# Substitutions in a helical minibinder against a Bacillus MalT-like TPR protein

The target, a Bacillus MalT-like TPR region domain-containing protein, possibly one domain of it: MDAVKEHDEKYALARWHLAHRDVQEATKHLRELTGADFEHANQAAFDLSLQYKRLNEWDEAVRIWETLFESSDVHLALKAGIELAKCKEHRQKDAKSALSITESLLSFSSLSERDTKRA

The starting design, a 90-residue minibinder: MSKREKKIERGYKRIERIYRRAMRKANKESRKKLRKHYRIFKKYYRKIMKMLKKSKNEEIQEFVMKLFALLFKKILNAMAKVIKEDKKKQ

Predicted complex (target, then binder):
């Protein structure tokens, strides 16, 4: 009883800080709730993922979104899936840009498909 | 319109048809629940279609199709539960 009440109160405090744009304090409280078993655990995790995104902690955010995407909570799974899709697109554009620059500097000819007889 | 876009559009039309048929038969309470589920479906459908049209990357498009499959299954199941409960009350 007291553990559940403590988690609920800490989550309410985190939401208060988010409403007042106290990102560091909100993140601190949300991080302390990681792994806790209480009614709003999945929502708290999603809120934390958005703070990690804001702080450019992408690996941490992705880990949370992947977990939520597989959860039974349909609404949060969809929200996390959308965030994952956005992240995948952003990372793919960055990789293409780096590869394009590297290939321009080294060679215009491709050694992979055009000049090889491998299937 | 791409093959994947057409497939998602067909899924949308199927949910819409089920929704409209159920709304004609449902009582007031059930209609409220169905309307809520349908509103959620349309919201995420629009986001998913936008992402599908934006990306040319095959891996990303496959992931977006998985996202639609999740949405479709969850909304269909939610609406089916409302229809089943509505029939019990009638």
């Amino acid at each position: 009883m007291d553990a559940v009440k403590e988690h609920d109160e800490k989550y309410a405090l985190a939401r208060w800080h988010l409403a007042h744009r106290d990102v560091q304090e909100a993140t601190k409280h949300l991080r302390e709730l990681t792994g806790a078993d209480f009614e709003h655990a999945n929502q708290a995790a999603f809120d934390l993922s958005l703070q990690y995104k804001r702080l450019n902690e992408w690996d941490e955010a992705v880990r949370i979104w992947e977990t939520l995407f597989e959860s039974s909570d349909v609404h949060l799974a969809l929200k996390a899936g959308i965030e994952l899709a956005k992240c995948k697109e952003h990372r793919q554009k960055d990789a293409k840009s780096a590869l394009s620059i590297t290939e321009s500097l080294l060679s215009f000819s491709s050694l992979s498909e055009r000049d090889t007889k491998r299937a | 319109m791409s093959k994947r876009e057409k497939k998602i559009e067909r899924g949308y039309k199927r949910i819409e048809r089920i929704y409209r048929r159920a709304m004609r038969k449902a009582n007031k309470e059930s209609r409220k629940k169905l309307r809520k589920h349908y509103r959620i479906f349309k919201k995420y459908y629009r986001k998913i279609m936008k992402m599908l049209k934006k990306s040319k990357n095959e891996e990303i498009q496959e992931f977006v199709m998985k996202l639609f499959a999740l949405l479709f299954k969850k909304i269909l199941n939610a609406m089916a539960k409302v229809i089943k409960e509505d029939k019990k009350k009638q």

The site is mostly helical. Target Phe69, Val74, Ala77, Leu78, Gly81, Ile82, Leu84 and Ala85 form a nonpolar stretch, with His75 toward one end and Lys86, Lys88, Glu89 and Gln92 toward the other. The binder meets it with its second and third helices and the loop between them.

All structures and binding changes here come from computation, and none has been observed experimentally. Each mutant is built from and compared with the incumbent, the best design up to that point. Residues belong to the binder unless marked as the target's.

## Val64 to Leu, Leu67 to Phe, Leu70 to Glu, Lys74 to Ala

This mutant is predicted to bind far more weakly, and has no reliable placement on the target. In the incumbent, Leu67 lies over target Phe69, Leu78, Gly81 and Ile82, and Leu70 meets target Phe69 and Ala77. A ring may crowd the first spot and a carboxylate may resist burial in the second, though the four substitutions cannot be separated.

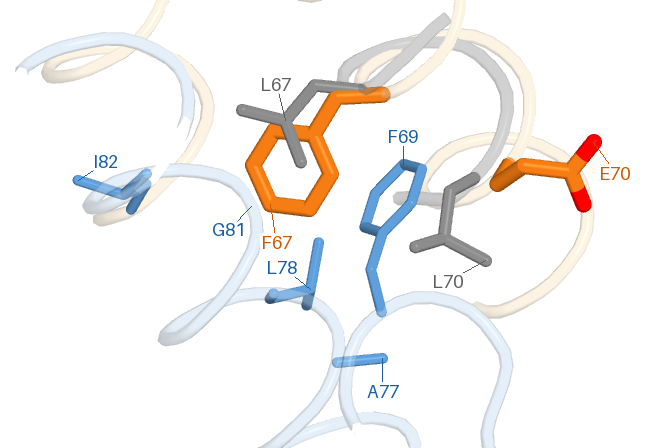
Leu67 to Phe and Leu70 to Glu, laid onto the earlier pose near target Phe69 and Leu78, with old side chains gray, new ones orange and target residues blue. In every panel, a dashed line is a polar contact in that particular model; a bond that most other predictions lack is treated as absent in the text.

## Asn57 to Leu, Ile60 to Tyr, Leu67 to Phe, Leu70 to Val

These substitutions are expected to hurt badly, and the binding arrangement becomes uncertain. Asn57 normally rests against target Gln92, and Ile60 against target Lys88 and Glu89. Phe67 recurs, now without a neighboring acid at 70, which raises the suspicion that its ring fits poorly over target Gly81.

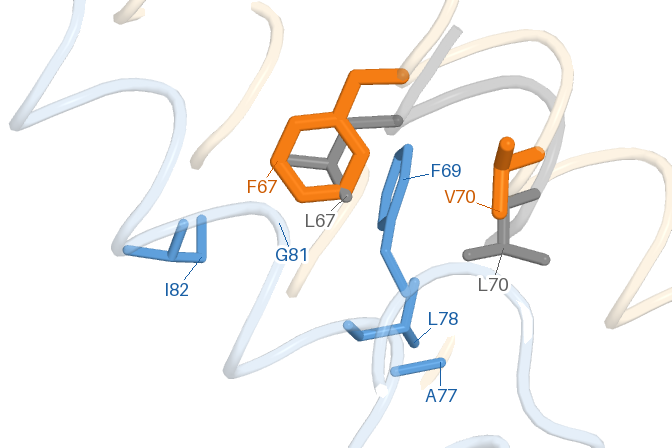
Leu67 to Phe and Leu70 to Val, with target Phe69, Ala77 and Gly81.

## Leu71 to Phe, Lys74 to Gly

The pair is computed to be strongly unfavorable. Leu71 contacts target Leu78 and Lys74 contacts target Val74, while the mutant has no dependable pose. Glycine removes the lysine's long carbon chain and can loosen a helix, and the added ring may not fit.

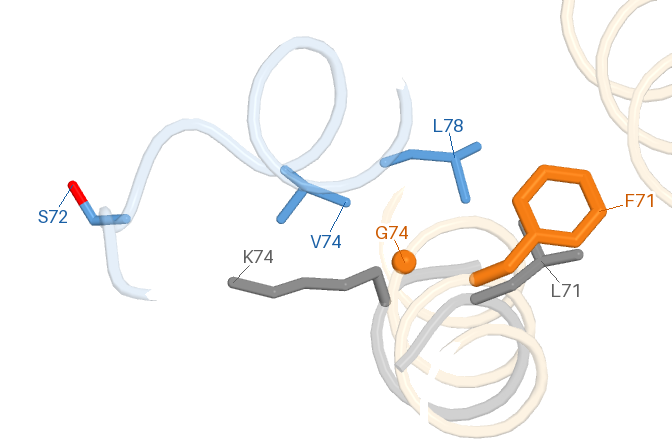
Lys74 to Gly and Leu71 to Phe, with target Val74 and Leu78.

## Tyr44 to His, Asn57 to Ser, Leu70 to Val, Leu71 to Arg

A large reduction in affinity is expected, with no trustworthy complex to inspect. Tyr44 hydrogen-bonds to target His75 and covers target Leu78 and Ile82. Histidine offers a smaller, more polar ring, and Arg71 brings charge toward the same leucine, so both may suit this greasy patch poorly.

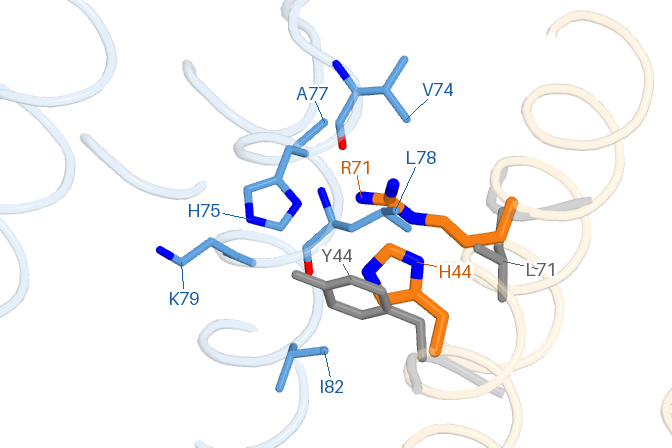
Tyr44 to His and Leu71 to Arg, laid onto the earlier pose beside target His75, Leu78 and Ile82.

## Tyr44 to His, Asn57 to Ser, Ile60 to Val, Phe63 to Tyr

This combination is predicted to be very damaging, and its position on the target is unresolved. Phe63 ordinarily sits among target Phe69, Gly81, Leu84, Ala85 and Lys88. Tyrosine could bury a hydroxyl there without a partner, but His44 and Ser57 are shared with the previous mutant and also remain suspects.

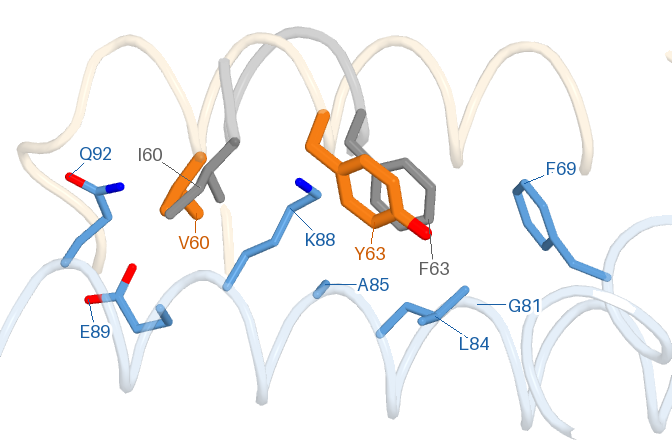
Phe63 to Tyr and Ile60 to Val, with target Phe69, Leu84, Ala85 and Lys88.

## Ile60 to Phe, Val64 to Lys

Weaker binding is predicted, again without a settled pose. A phenyl ring may be too bulky for Ile60's place against target Lys88 and Glu89. Val64 has no steady target contact to lose, but lysine introduces charge near the nonpolar face.

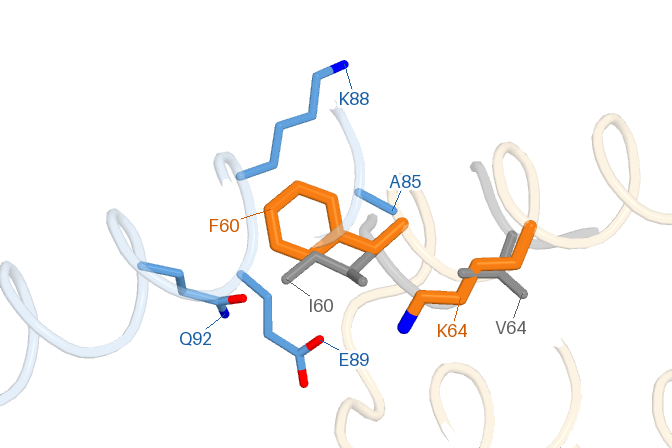
Ile60 to Phe and Val64 to Lys, with target Ala85, Lys88 and Glu89.

## Leu67 to Met, Leu71 to Phe

These changes are expected to hurt, and the mutant cannot be placed with confidence. Both replace leucines that touch target Leu78, one with a flexible chain and one with a flat ring. Since both stay hydrophobic, shape is the likelier difficulty.

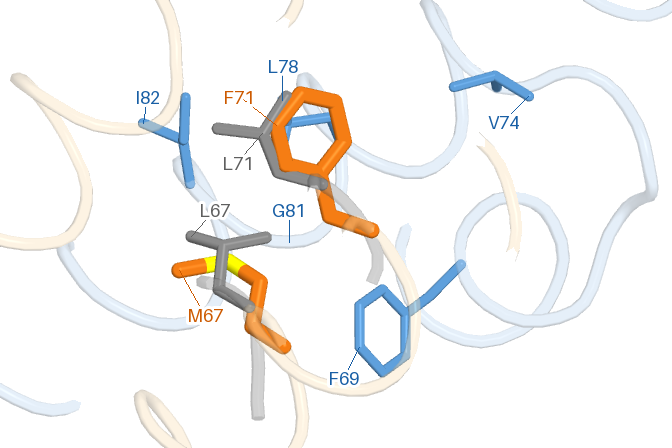
Leu67 to Met and Leu71 to Phe, with target Leu78, Gly81 and Ile82.

## Tyr44 to Phe, Lys47 to Met, Leu70 to Val, Leu71 to His

The set is computed to be highly unfavorable and yields no credible pose. It removes Tyr44's hydrogen-bonding hydroxyl and changes Lys47, which leans on target Ile82. Val70 shortens the reach toward target Phe69, and His71 adds polarity near target Leu78. No one substitution can be blamed.

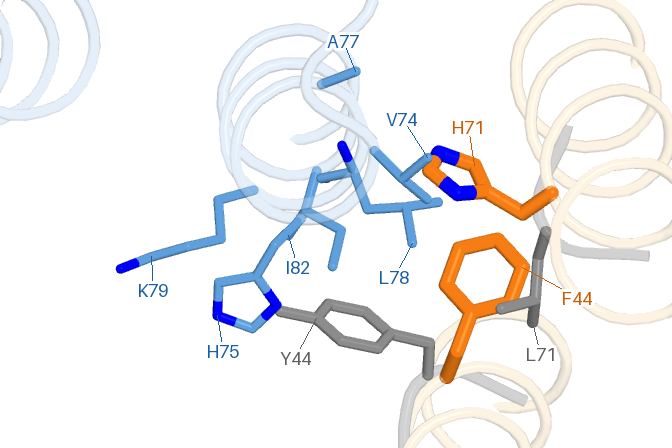
Tyr44 to Phe and Leu71 to His, laid onto the earlier pose near target His75 and Leu78.

## Ile60 to Leu, Val64 to Leu

This mutant is predicted to bind more tightly and becomes the incumbent. Leu60 keeps the contacts with target Lys88 and Glu89 and adds target Ala85, which Leu64 also grazes. Glu59 gains a salt bridge to target Lys88, while Tyr44 no longer rests on target His75 nor Met51 on target Ile82. Better nonpolar cover around the small alanine and the new charge pair plausibly outweigh those losses.

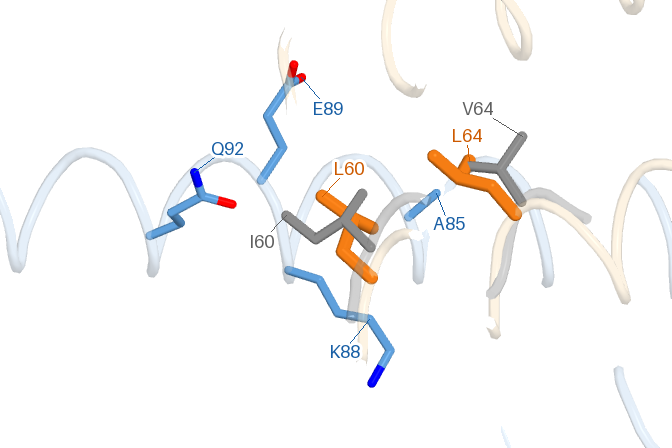
Ile60 to Leu and Val64 to Leu, with target Ala85, Lys88 and Glu89.

## Lys36 to Arg, Leu60 to Val, Gln61 to Lys, Leu64 to Ala

Together these are expected to reduce affinity. Val60 holds target Lys88 and Glu89, but neither it nor Ala64 reaches target Ala85. Positions 36 and 61 make no steady target contact before or after. Met51 regains target Ile82, and Ser55 and Asn57 hydrogen-bond to target Glu89 and Gln92 respectively, apparently too little to offset trimming both leucines.

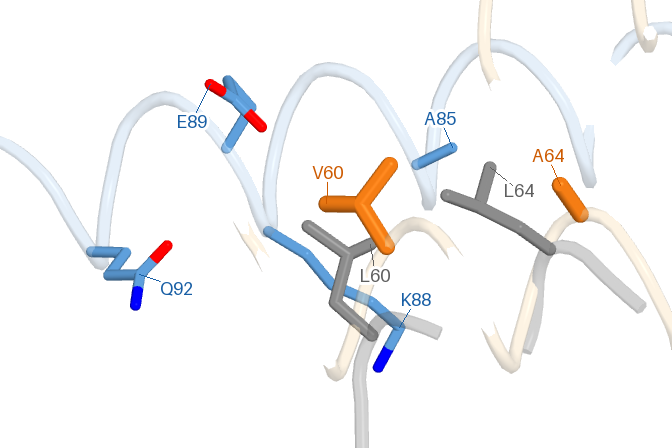
Leu60 to Val and Leu64 to Ala, with target Ala85, Lys88 and Glu89.

## Lys56 to Phe, Glu59 to Asp, Phe63 to Ile, Leu64 to Ile

Much weaker binding is predicted, and the pose is no longer well defined. Isoleucine probably cannot fill Phe63's broad seat between target Phe69 and Lys88, and the shorter Asp59 may strain the salt bridge to that lysine. Lys56 and Leu64 have only light contacts to lose.

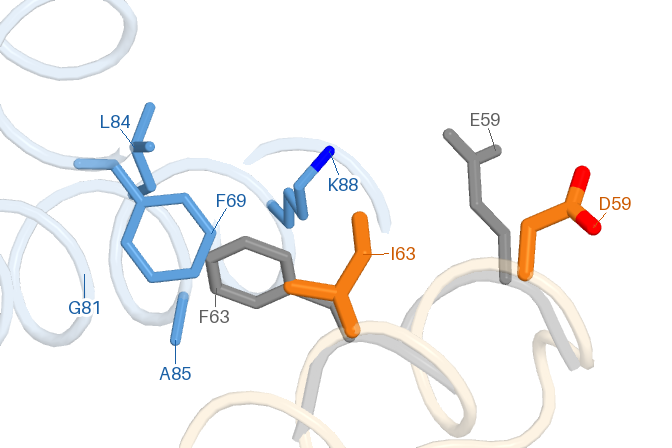
Phe63 to Ile and Glu59 to Asp, laid onto the earlier pose with target Phe69, Leu84 and Lys88.

## Tyr44 to Gln, Leu60 to Arg, Leu64 to Gln, Lys66 to Tyr

This mutant is predicted to be severely damaging, with no convincing docking. Polar side chains replace the cover that Tyr44 gives target Leu78 and Ile82 and that the two leucines give target Ala85. Arg60 might also repel target Lys88. Lys66 only brushes target Phe69 in the incumbent.

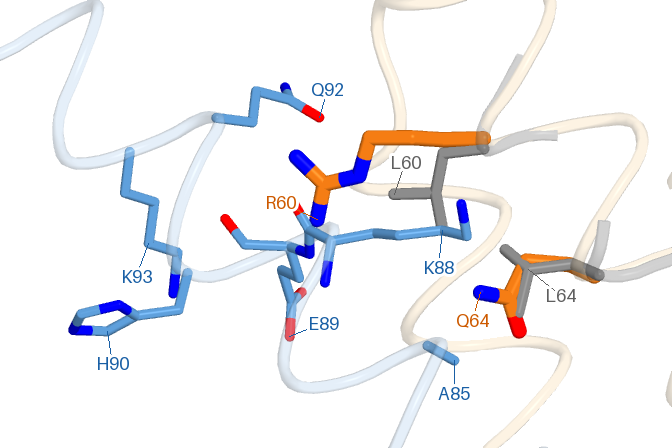
Leu60 to Arg and Leu64 to Gln, laid onto the earlier pose near target Ala85, Lys88 and Glu89.

## Lys54 to Glu, Phe63 to Leu, Leu70 to Asp, Lys74 to Met

The substitutions are expected to hurt greatly and leave the pose in doubt. Glu54 puts like charge near target Glu89, and Asp70 replaces a leucine lying among target Phe69, Val74, Ala77 and Leu78. Either could be costly, as could losing the ring at 63 or changing Lys74 beside target Val74.

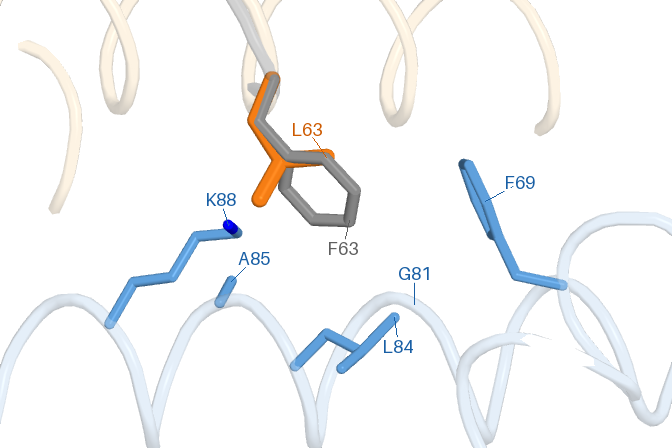
Phe63 to Leu, laid onto the earlier pose with target Phe69, Gly81 and Leu84.

## Met51 to Asn, Leu67 to Ile

The computed effect is very unfavorable, and no stable placement emerges. Met51 spans target Ala85 and Lys86, which a short polar asparagine is unlikely to do. Isoleucine branches nearer the backbone than Leu67 and may fit less well against target Leu78, Gly81 and Ile82.

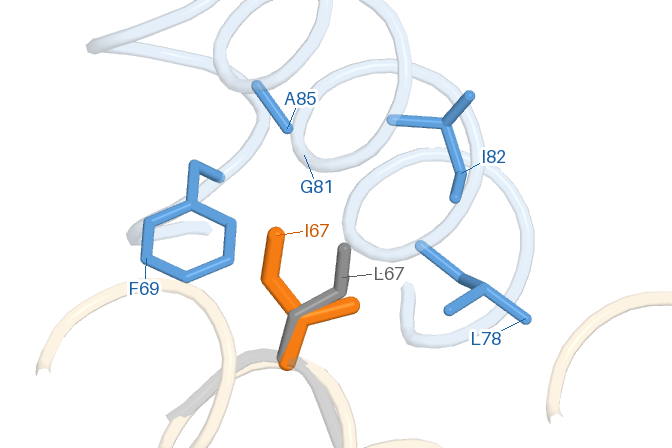
Leu67 to Ile, laid onto the earlier pose with target Leu78, Gly81 and Ile82.

## Tyr44 to Phe, Leu60 to Val

The pair is predicted to be advantageous, and both substitutions carry forward. Phe44 keeps target Leu78 and Ile82 and extends to target His75 and Lys79. The incumbent's tyrosine no longer shows its original hydrogen bond, so the hydroxyl may be dispensable. Val60 gives up target Ala85, while Ser55 gains a hydrogen bond to target Glu89. Both substitutions appear in earlier unfavorable mutants, so their company evidently matters; here Leu64 is in place.

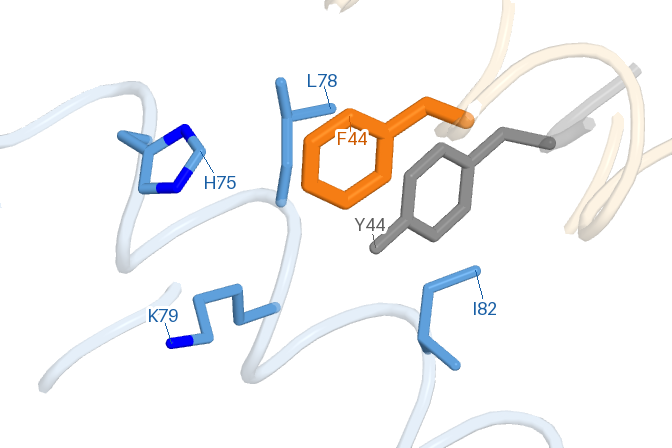
Tyr44 to Phe, with target His75, Leu78, Lys79 and Ile82.

## Lys36 to Arg, His37 to Leu, Asn57 to Ser, Leu71 to Gly

This set is expected to enhance affinity and gives a new incumbent with a shifted pose. Arg36 skims target His75, Leu37 stays clear of the target, Ser57 lightly meets target Gln92 and Lys96, and Gly71 keeps only a trace of contact with target Leu78.

Elsewhere, Ile40 takes over target His75 from Phe44, and Lys47 and Ile48 settle against target Ile82. Phe63 leaves target Phe69, and Ser55 loses its hydrogen bond. Removing bulk at 71 may let the helices reseat, consistent with the unfavorable mutants carrying Phe, Arg or His there, although nothing isolates the glycine.

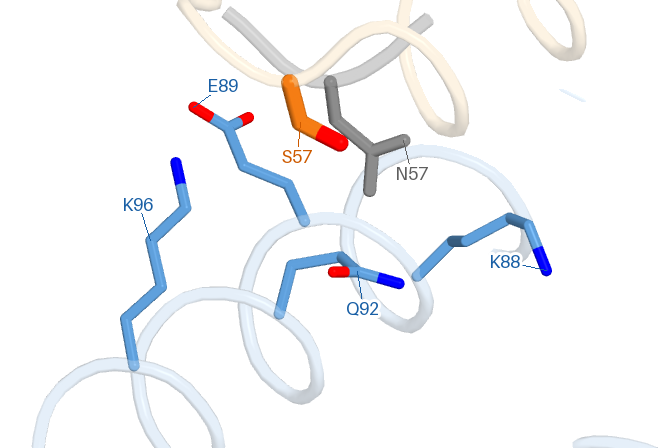
Asn57 to Ser, with target Gln92 and Lys96.

## Ile48 to Val, Lys56 to Thr, Phe63 to Lys, Leu70 to Phe

The mutant is predicted to bind much more weakly. The pose moves, and Lys63 keeps none of Phe63's contacts with target Leu84, Ala85 and Lys88. Val60 detaches from target Lys88, Glu89 and Gln92, Val48 hardly reaches target Ile82, and position 56 remains out of contact. Phe70 adds target Leu78 and Lys74 hydrogen-bonds to the backbone of target Ser71, but losing the aromatic anchor probably dominates.

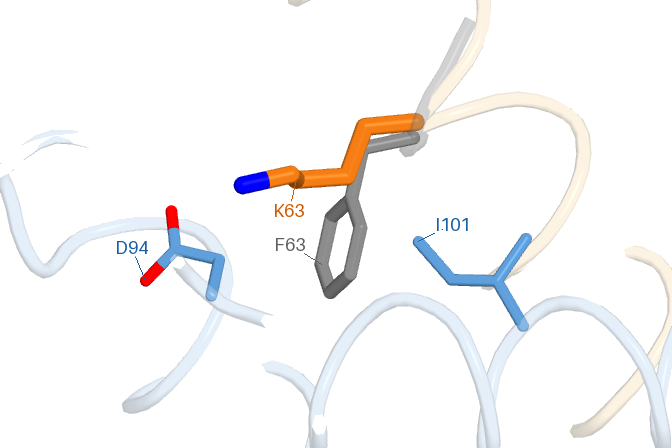
Phe63 to Lys, with the old binder laid onto the new pose and target Asp94 and Ile101 drawn.

## Lys32 to Arg, Ile75 to Val

These substitutions are predicted to be tolerated, with essentially unchanged binding, and the incumbent stays. Neither residue at 32 holds a target contact. Val75 touches target Val74 and Leu78 more lightly than Ile75 does, suggesting some latitude at this edge.

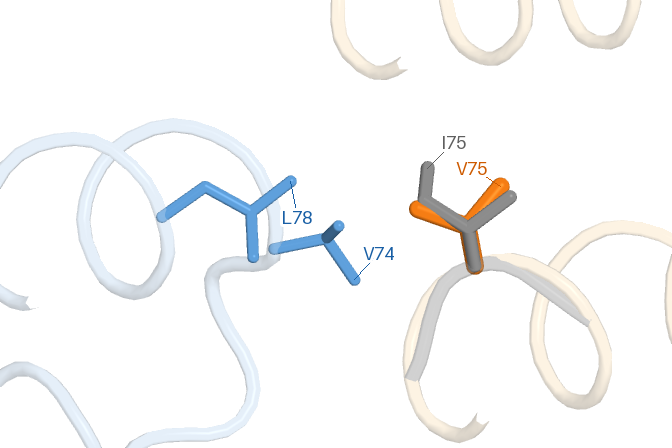
Ile75 to Val, with target Val74 and Leu78.

## The final design and what the target wants

The best design overall: MSKREKKIERGYKRIERIYRRAMRKANKESRKKLRRLYRIFKKFYRKIMKMLKKSKSEEVQEFLMKLFALGFKKILNAMAKVIKEDKKKQ

It differs from the start by Arg36, Leu37, Phe44, Ser57, Val60, Leu64 and Gly71. It is predicted to bind far more tightly, with a confidently modelled interface.

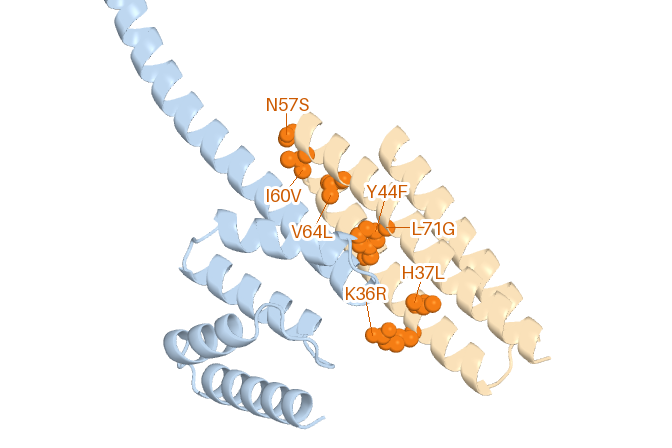
The final complex, with the target pale blue, the binder pale orange and side chains that differ from the start as orange spheres.

The predictions favor nonpolar cover along the target's helical face: Phe63 against target Leu84, Ala85 and Lys88, Leu67 against target Phe69, Gly81 and Ile82, and Leu70 against target Phe69. Every mutant altering these three positions is computed to be unfavorable, though always with other substitutions present. Phe44, Lys47 and Ile48 surround target Ile82, Met51 covers target Ala85 and Lys86, Ile40 meets target His75, and Ile or Val at 75 meets target Val74 and Leu78.

At the edges, the predictions favor Glu59 pairing with target Lys88 and Gln92, a modest aliphatic residue at 60 accompanied by Leu64, little bulk at 71, and Lys74 hydrogen-bonding to the backbone of target Phe69. They argue against acids at 70, polar residues at 44, 51 or 64, large side chains at 60, and even conservative replacements of Phe63 or Leu67.